# An antibody Fv against a Gallaecimonas phosphatase-like domain

We begin with an antibody Fv whose loops sat across two largely helical stretches of its target, the phosphatase-like domain of a beta-lactamase hydrolase-like protein from Gallaecimonas. Every structure and every effect on binding here was a computed estimate, and none was measured.

The target: MSLPVSACHQFSDTLYCAGQPSAAELAACRDQGVKTVINLTLSKEQPFDEAAEAKALGLGYHHLPIAGPLDMNPANCQALKALLAEAQGPVLLHCGTANRAGGMLAALAYHCDGQPLDQALALGRKGGLTQLEGAVRQCLCGGE

The starting design: VH: QVQLQESGPGLVKPSETLSLTCTVSGFSVSRGVWHWVRQAPGKGLEWLGVIAGVDNTKYNTPFTSRLTISVDTSKNQFSLKLSSVTAADTAVYYCARGRIFVLDHWGQGTLVTVSS VL: EIVLTQSPDFQSVTPKEKVTITCRASQSVGNSLHWYQQKPDQSPKLLIKHATTLDSGIPSRFSGSGSGTDFTLTINSLEAEDAATYYCQQIYDEPVTFGQGTKLEIK

Folding the sequences together gives this model.
């Protein structure tokens, strides 16, 4: 199953990664069974009041701003892990193009789950990590 | 292998801008994660900020209004500018390469004194 | 911001002794704590990463332990060249912070 949002990647049965949804796309995601939205964009990037729109649709909503790979630190990874563990699923995890969503899943696997870097990056690619992969690798291991 | 060397004026007048450059050898500056750290005389280490690639920066909270870190890829350098300096900014300034934020290569450091 | 408090600030030590330095974080940093050595008039040098892992080329007399909020750097048989200031660093969350330092001098 895929969601009607750009750059959508099904990471698991209960987790989807995607780019920025419109308000109409959020409503369509709710209609397809999404229960929770986790938004990784910065407040200044947001094209509309997504928190208000998600509330109006009855969706759980969480905002964890990640500007780029330097924000993919252990604290933010632990915060995302906690949100995913407690979320009513299915979850939409999104940023602008899914790259930060995939990057955070890679960083979470590396920092929180202790996975080797290449395995962590493979999970990131499953979640939509593409153009940012080199920068994420650099920030996680310093070029190792 | 990777080598880092700080350069710039050793004396800066109060209220002026402190400007330092770190020259990187043996590695492309555009592919690294680069830090500035300082150490006031007789004091501990203070992290100032970081740049990844050419434009992804983070600054320590007290410096967000005064500090700029930038990259010059044509010279394989990254730079620090700290505006409106006072005597409290007198320190040895180090540039460093990060493995993430673990600083595994350091420059030799350069003393900058802020005095009239 | 996460504050790292080291103990002691200063210790006068004898060669061959076991030396213990502690670092206490104001909140849990997991294993995202690192140790640096700075000899007089030199740049800092990475000793231990992720609380317990010696960096390449570091003598086995150095060891690190702890997780969460309480961390220890141990020198099992001090050598004269170990006279230096030691700093812990956390990278769990921004801003990156260092402890205030522990200076070891030889008696």
């Amino acid at each position: 199953m895929s969601l009607p949002v750009s750059a959508c990647h099904q990471f698991s049965d209960t987790l989807y990664c995607a780019g920025q949804p419109s308000a109409a796309e959020l409503a369509a995601c709710r209609d397809q069974g999404v229960k929770t939205v986790i938004n990784l964009t910065l407040s200044k990037e947001q094209p509309f009041d997504e928190a208000a729109e998600a509330k109006a649709l009855g969706l759980g909503y969480h905002h964890l701003p990640i500007a780029g790979p330097l924000d993919m630190n252990p604290a933010n990874c632990q915060a995302l892990k906690a949100l995913l563990a407690e979320a009513q699923g299915p979850v939409l995890l999104h940023c602008g193009t899914a790259n930060r969503a995939g990057g955070m899943l890679a960083a979470l696997a590396y920092h929180c789950d202790g996975q080797p870097l290449d395995q962590a990056l493979a999970l990131g690619r499953k979640g939509g990590l593409t153009q940012l992969e080199g920068a994420v690798r650099q920030c996680l291991c310093g070029g190792e | 292998q990777v080598q880092l060397q700080e350069s710039g004026p050793g004396l800066v007048k109060p209220s002026e801008t402190l400007s330092l450059t770190c020259t990187v050898s043996g590695f492309s500056v555009s592919r690294g994660v680069w830090h500035w750290v300082r150490q006031a005389p007789g004091k501990g280490l203070e992290w100032l900020g970081v740049i990844a690639g050419v434009d992804n920066t983070k600054y320590n909270t007290p410096f967000t209004s005064r500090l700029t870190i930038s990259v010059d890829t044509s010279k394989n350098q990254f730079s620090l500018k700290l505006s409106s300096v006072t005597a409290a900014d007198t320190a040895v300034y180090y540039c460093a390469r990060g493995r993430i934020f673990v600083l595994d290569h350091w420059g030799q450091g350069t003393l900058v004194t802020v005095s009239s | 911001e996460i504050v790292l408090t080291q103990s002691p600030d200063f210790q006068s030590v004898t060669p061959k002794e076991k030396v213990t330095i502690t670092c206490r974080a104001s909140q849990s940093v997991g294993n995202s704590l690192h140790w640096y050595q700075q000899k007089p008039d030199q740049s800092p040098k990475l000793l231990i990463k992720h609380a317990t892992t010696l960096d390449s080329g570091i003598p086995s007399r150095f060891s690190g332990s702890g997780s969460g909020t309480d961390f220890t750097l141990t020198i099992n048989s001090l050598e004269a060249e170990d006279a230096a200031t030691y700093y812990c660093q956390q990278i769990y969350d921004e801003p990156v912070t260092f402890g205030q330092g522990t200076k070891l001098e030889i008696k």

I will mark the binder's heavy and light chains with H: and L:, and leave target residues unprefixed. Numbering runs sequentially along each chain.

At the start, H:Val50, H:Ala52, H:Asn56, H:Lys58 and H:Phe101 gathered around the target's Leu70. Next door, Asp71 formed a salt bridge with H:Lys58 and lay near L:Glu94, while L:Tyr92 and L:Asp93 leaned on Ala75. Toward the target's C-terminus, H:Arg31 met Gln138, H:Ile100 rested on Cys139, and H:Arg99 paired with Glu144. Each design was compared with its parent, the best design up to that point.

## Tyrosine in place of L:Asp93

We look first at tyrosine in place of L:Asp93, in CDR-L3. The predicted call was reduced binding. The aspartate had rested against Ala75, whereas the variant could not be placed reliably. A large ring may have been a poor replacement for a short acid.

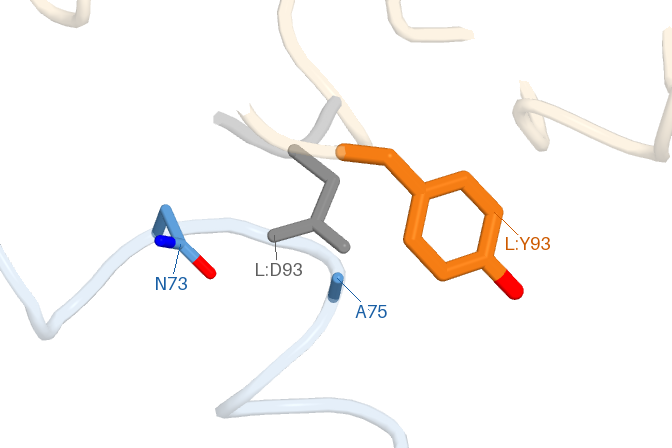
Tyrosine (orange) in place of L:Asp93 (gray), with the target's Asn73 and Ala75 in blue. These views use one predicted model apiece and draw its polar contacts as dashes; a bond that most other predictions lack is treated as absent in the text.

## Arginine in place of L:Ser32

Once arginine stood in place of L:Ser32, in CDR-L1, the modelled interaction weakened. Serine had only grazed Pro74, and no dependable arrangement emerged with arginine. Perhaps a long, charged side chain was ill suited to the neighbourhood of that nonpolar ring.

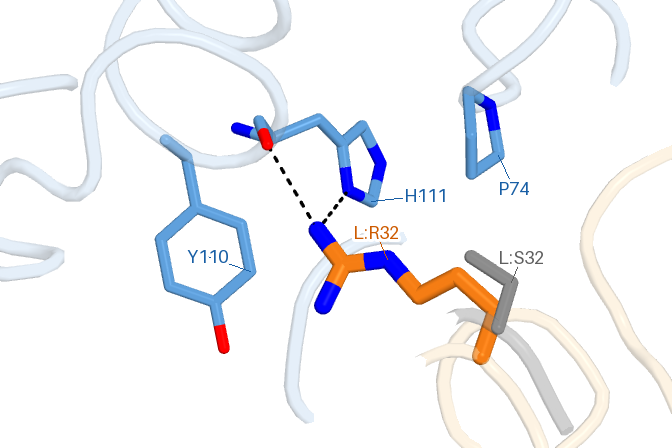
Arginine in place of L:Ser32, with the target's Pro74, Tyr110 and His111.

## Asparagine in place of H:Arg31

Relative to the parent, asparagine in place of H:Arg31 was predicted to bind about the same. In CDR-H1, a backbone hydrogen bond to Gln138 gave way to a faint touch. Apparently neither that bond nor the charge was essential, but arginine stayed.

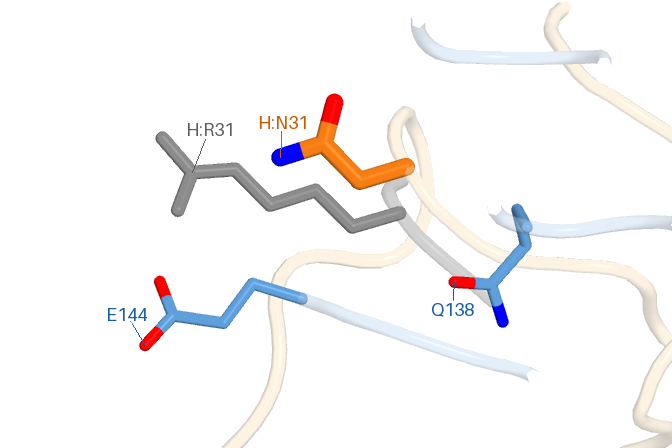
Asparagine in place of H:Arg31, with the target's Gln138 and Glu144.

## Arginine in place of L:Tyr92

With arginine in place of L:Tyr92, the binder was expected to hold the target less avidly. This CDR-L3 tyrosine had covered Pro74 and Ala75 and made a backbone-to-backbone hydrogen bond with the latter. The variant's placement was uncertain, so I can only infer that this nonpolar patch preferred a ring to a flexible cation.

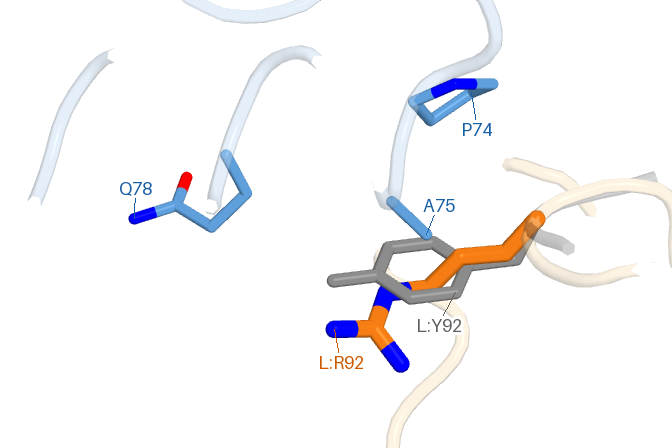
Arginine in place of L:Tyr92, laid onto the parent's pose, with the target's Pro74, Ala75 and Gln78.

## Valine in place of L:Asp93

Next came valine in place of L:Asp93, and the prediction was reduced binding. Valine might seem a natural partner for Ala75, which the aspartate had touched, yet the complex had no trustworthy geometry. Since valine is small, bulk alone seemed unlikely to explain this position.

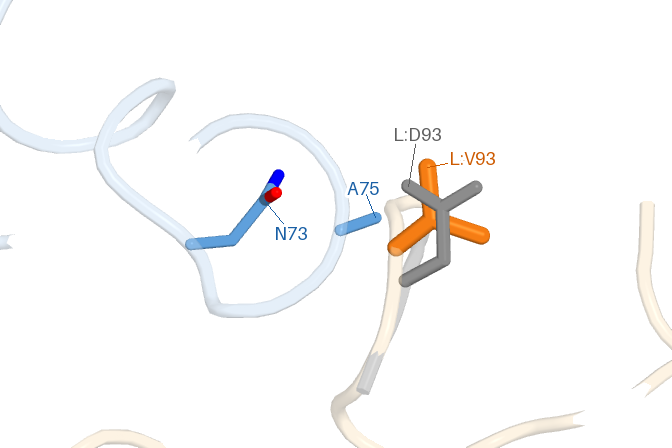
Valine in place of L:Asp93, with the target's Asn73 and Ala75.

## Histidine in place of L:Asp93

When histidine was introduced in place of L:Asp93, the computed interaction weakened. No reliable contacts could be read where aspartate had met Ala75. Histidine can form hydrogen bonds, so polarity by itself appeared insufficient.

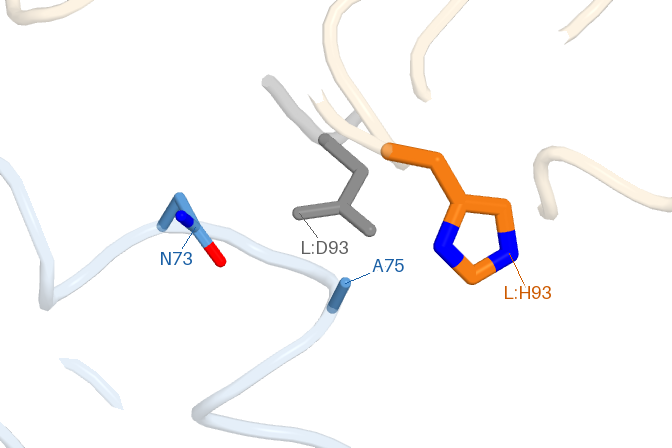
Histidine in place of L:Asp93, with the target's Asn73 and Ala75.

## Leucine in place of H:Arg31

Compared with the parent, leucine in place of H:Arg31 was predicted to bind worse. The parent had its backbone hydrogen bond to Gln138, while this design found no convincing position. Because asparagine had been tolerated, the site may have preferred a polar side chain.

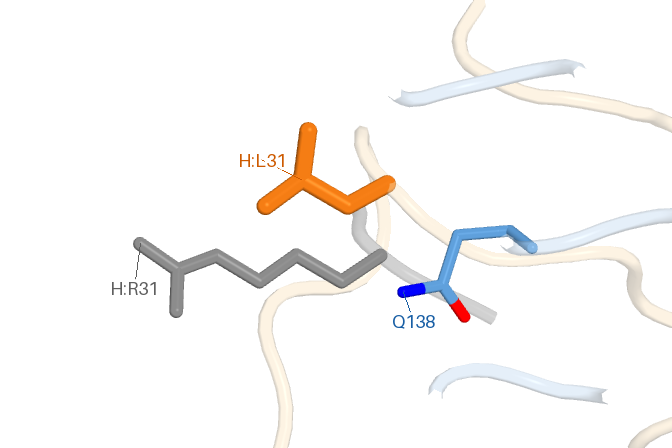
Leucine in place of H:Arg31, with the target's Gln138.

## Asparagine in place of L:Asp93

With asparagine in place of L:Asp93, the binder was modelled as binding less avidly. Its placement was again unresolved, leaving the Ala75 contact in doubt. Asparagine nearly matches aspartate in shape but is neutral, which suggested that the carboxylate itself mattered. The starting design remained the parent.

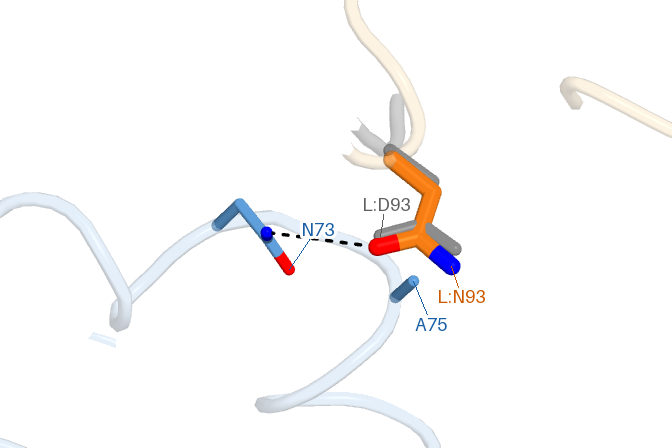
Asparagine in place of L:Asp93, with the target's Asn73 and Ala75.

## Histidine in place of H:Ile100

Then came histidine in place of H:Ile100, in CDR-H3. The predicted call was greatly enhanced binding. Isoleucine had simply leaned on Cys139. Histidine lay against Asn73 while its backbone hydrogen-bonded to that of Cys139, so it engaged both stretches of the site.

Elsewhere, H:Val33 settled against Gln138 and Cys139, and H:Arg97 gained a salt bridge with Glu144. The flat, polar ring may have let the heavy chain seat more closely. This design became the parent.

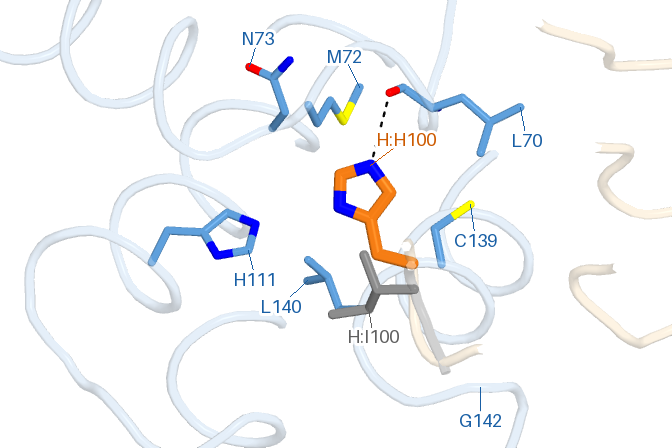
Histidine in place of H:Ile100, with target residues including Asn73, His111, Cys139 and Leu140.

## Glycine in place of H:Arg97

Once glycine stood in place of H:Arg97, the predicted interaction weakened. The CDR-H3 salt bridge with Glu144 vanished, and glycine made no lasting contact. Gln138 also lost its hydrogen bond with H:Arg31 and its packing with H:Val33. Both the missing charge and a looser loop could have contributed.

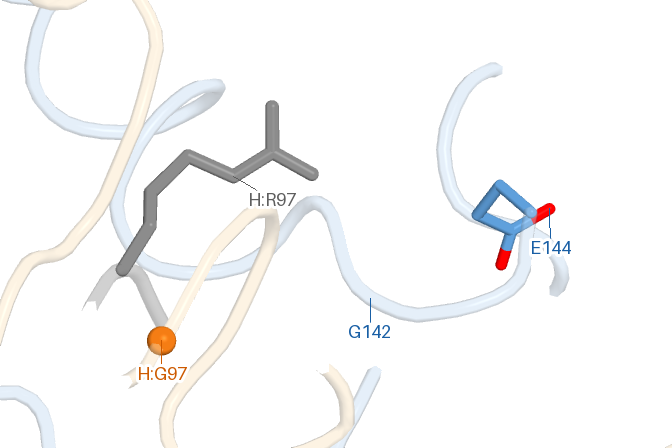
Glycine in place of H:Arg97, with the target's Gly142 and Glu144.

## Leucine in place of H:Asn56

Relative to the parent, leucine in place of H:Asn56 was expected to bind about the same. The CDR-H2 asparagine had sat against Leu70, whereas leucine merely brushed Pro69, Leu70, Ala135 and Cys139.

H:Val33 traded Cys139 for Gly142, and H:Arg97 gained a hydrogen bond to the Gly142 backbone, but H:Arg31 lost its bond to Gln138. Gains and losses seemed to cancel, and the substitution was not kept.

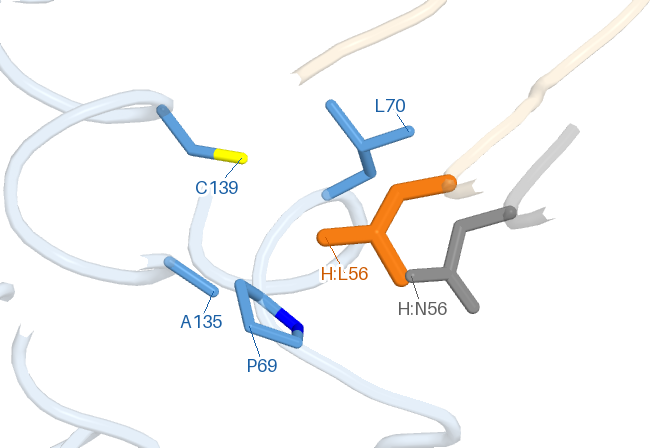
Leucine in place of H:Asn56, with the target's Pro69, Leu70, Ala135 and Cys139.

## Histidine in place of H:Phe27

With histidine in place of H:Phe27, the binder was predicted to hold on much as before. The CDR-H1 phenylalanine had rested on Gly143, and histidine skimmed Gly142 and Gly143. This contact with the target's tail probably contributed little. The parent was unchanged.

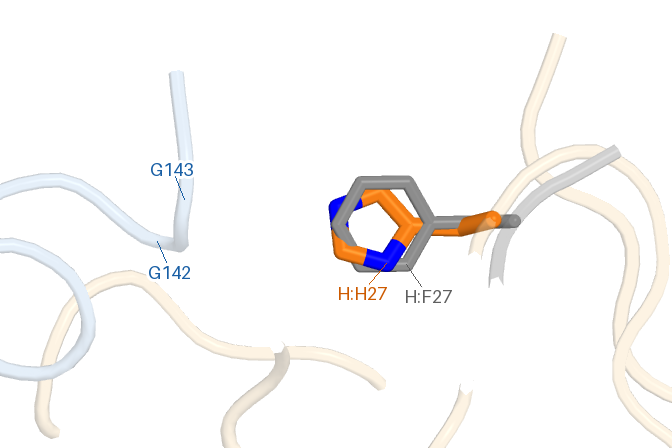
Histidine in place of H:Phe27, with the target's Gly142 and Gly143.

## Isoleucine in place of L:Asp93

For isoleucine in place of L:Asp93, the computed verdict was reduced binding. In this parent, aspartate both touched Ala75 and hydrogen-bonded to Asn73. Isoleucine preserved the packing but could not supply the bond. A short, charged acceptor for the Asn73 amide may have been what every replacement here lacked.

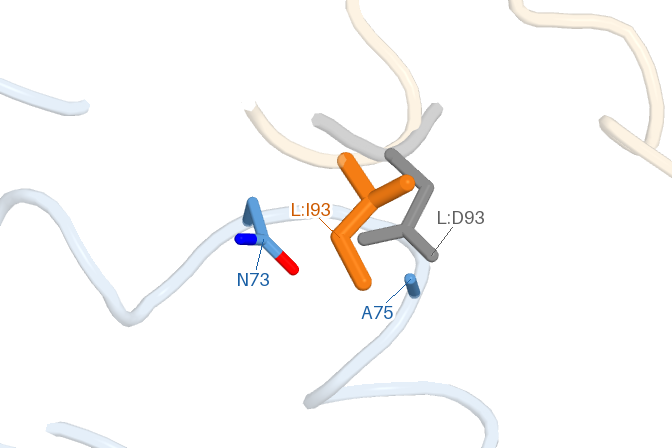
Isoleucine in place of L:Asp93, with the target's Asn73 and Ala75.

## Tyrosine in place of L:Glu94

Once tyrosine was introduced in place of L:Glu94, the modelled interaction strengthened. Glutamate had held a negative charge in CDR-L3 close to that of Asp71. Tyrosine lay against Leu70 and Asn73 and hydrogen-bonded to the Leu70 backbone, while H:Phe101 gained contact with Asn73 and Pro74.

Relief of repulsion and the new contacts probably both helped, although this substitution could not separate them. The design became the parent.

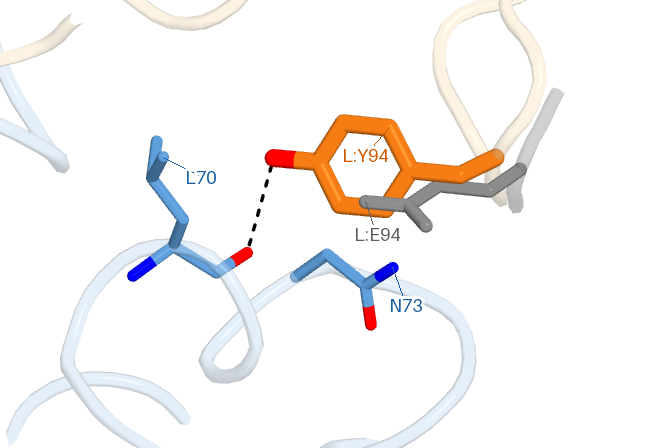
Tyrosine in place of L:Glu94, with the target's Leu70 and Asn73.

## Tryptophan in place of L:Tyr92

Against that parent, tryptophan in place of L:Tyr92 was predicted to bind about equally well. It preserved the packing against Pro74 and Ala75 and the backbone bond to Ala75, and also reached Gln78. Either aromatic ring seemed sufficient for this patch, and tyrosine stayed.

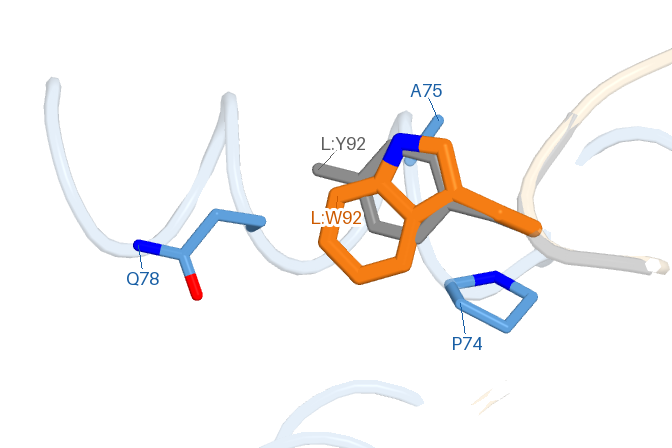
Tryptophan in place of L:Tyr92, with the target's Pro74, Ala75 and Gln78.

## Tryptophan in place of L:Ser32

With tryptophan in place of L:Ser32, the binder was expected to grip the target more avidly. Where serine had scarcely reached Pro74, the indole pressed against both Pro74 and His111. Aromatic faces often pair well with proline and histidine rings. Arginine had fared worse here, albeit in an earlier parent, so the benefit probably came from a broad, uncharged surface more than from size alone. This substitution was carried forward.

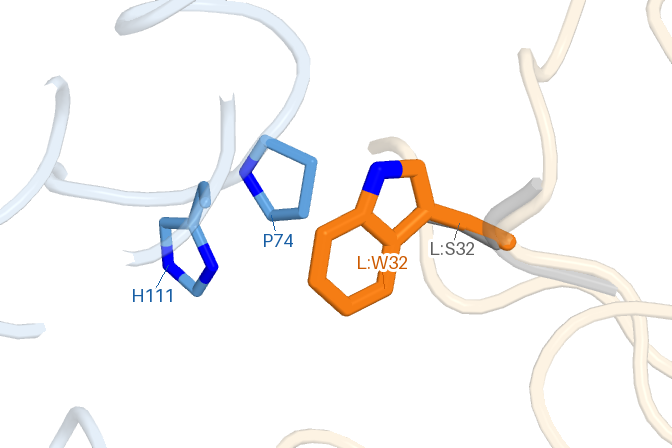
Tryptophan in place of L:Ser32, with the target's Pro74 and His111.

## Phenylalanine in place of H:Asn56

We turn to phenylalanine in place of H:Asn56, where the predicted call was reduced binding. Asparagine had contacted Leu70, and the ring lay against Pro69, Leu70 and Ala135. That broader packing did not explain the outcome. Asparagine was retained.

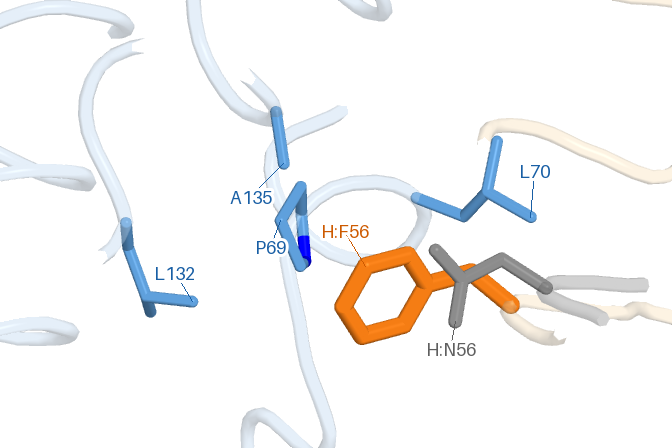
Phenylalanine in place of H:Asn56, with the target's Pro69, Leu70, Leu132 and Ala135.

## The resulting design

The best design of the series carried histidine in place of H:Ile100, tyrosine in place of L:Glu94 and tryptophan in place of L:Ser32.

Its sequence: VH: QVQLQESGPGLVKPSETLSLTCTVSGFSVSRGVWHWVRQAPGKGLEWLGVIAGVDNTKYNTPFTSRLTISVDTSKNQFSLKLSSVTAADTAVYYCARGRHFVLDHWGQGTLVTVSS VL: EIVLTQSPDFQSVTPKEKVTITCRASQSVGNWLHWYQQKPDQSPKLLIKHATTLDSGIPSRFSGSGSGTDFTLTINSLEAEDAATYYCQQIYDYPVTFGQGTKLEIK

It was predicted to bind far better than the start, with a confidently modelled interface. Some contacts had shifted along the way. H:His100 now hydrogen-bonded to Tyr110 and rested on Cys141, while H:Phe101 nestled among Asn73, Pro74, His111 and Leu140. The backbone bonds to Gln138 came from H:Ser30 and H:Gly32, and the salt bridges to Glu144 were no longer evident.

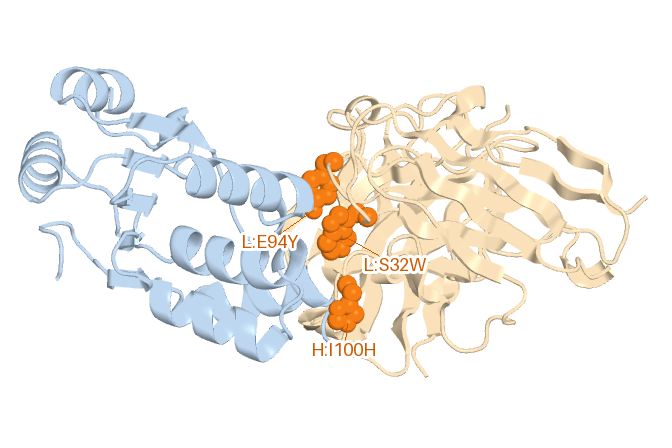
The whole complex, with the target in pale blue, the binder in pale orange and the side chains that differ from the start as orange spheres.

## What this target wants from a binder

The predictions favored a binder that covered the stretch from Leu70 to Ala75 while also holding the region around Gln138. The largest gain came from histidine at H:100, a polar ring between those regions. Tyrosine at L:94 supplied packing and a hydrogen bond at Leu70, and Pro74 was best served by aromatics: tryptophan at L:32, and tyrosine or tryptophan at L:92. At L:93, beside Asn73, aspartate outranked every alternative tried. H:Phe101 and the salt bridge from H:Lys58 to Asp71 featured in both the starting and final interfaces, though neither was tested by substitution.

The predictions argued against an acid at L:94 near Asp71, arginine at L:32 or L:92, glycine at H:97, leucine at H:31 and phenylalanine at H:56. They tolerated histidine at H:27, asparagine at H:31 and leucine at H:56. Touching more of the target was not always enough: the favored design combined rings against Leu70 and Pro74 with hydrogen-bonding groups where the target offered partners.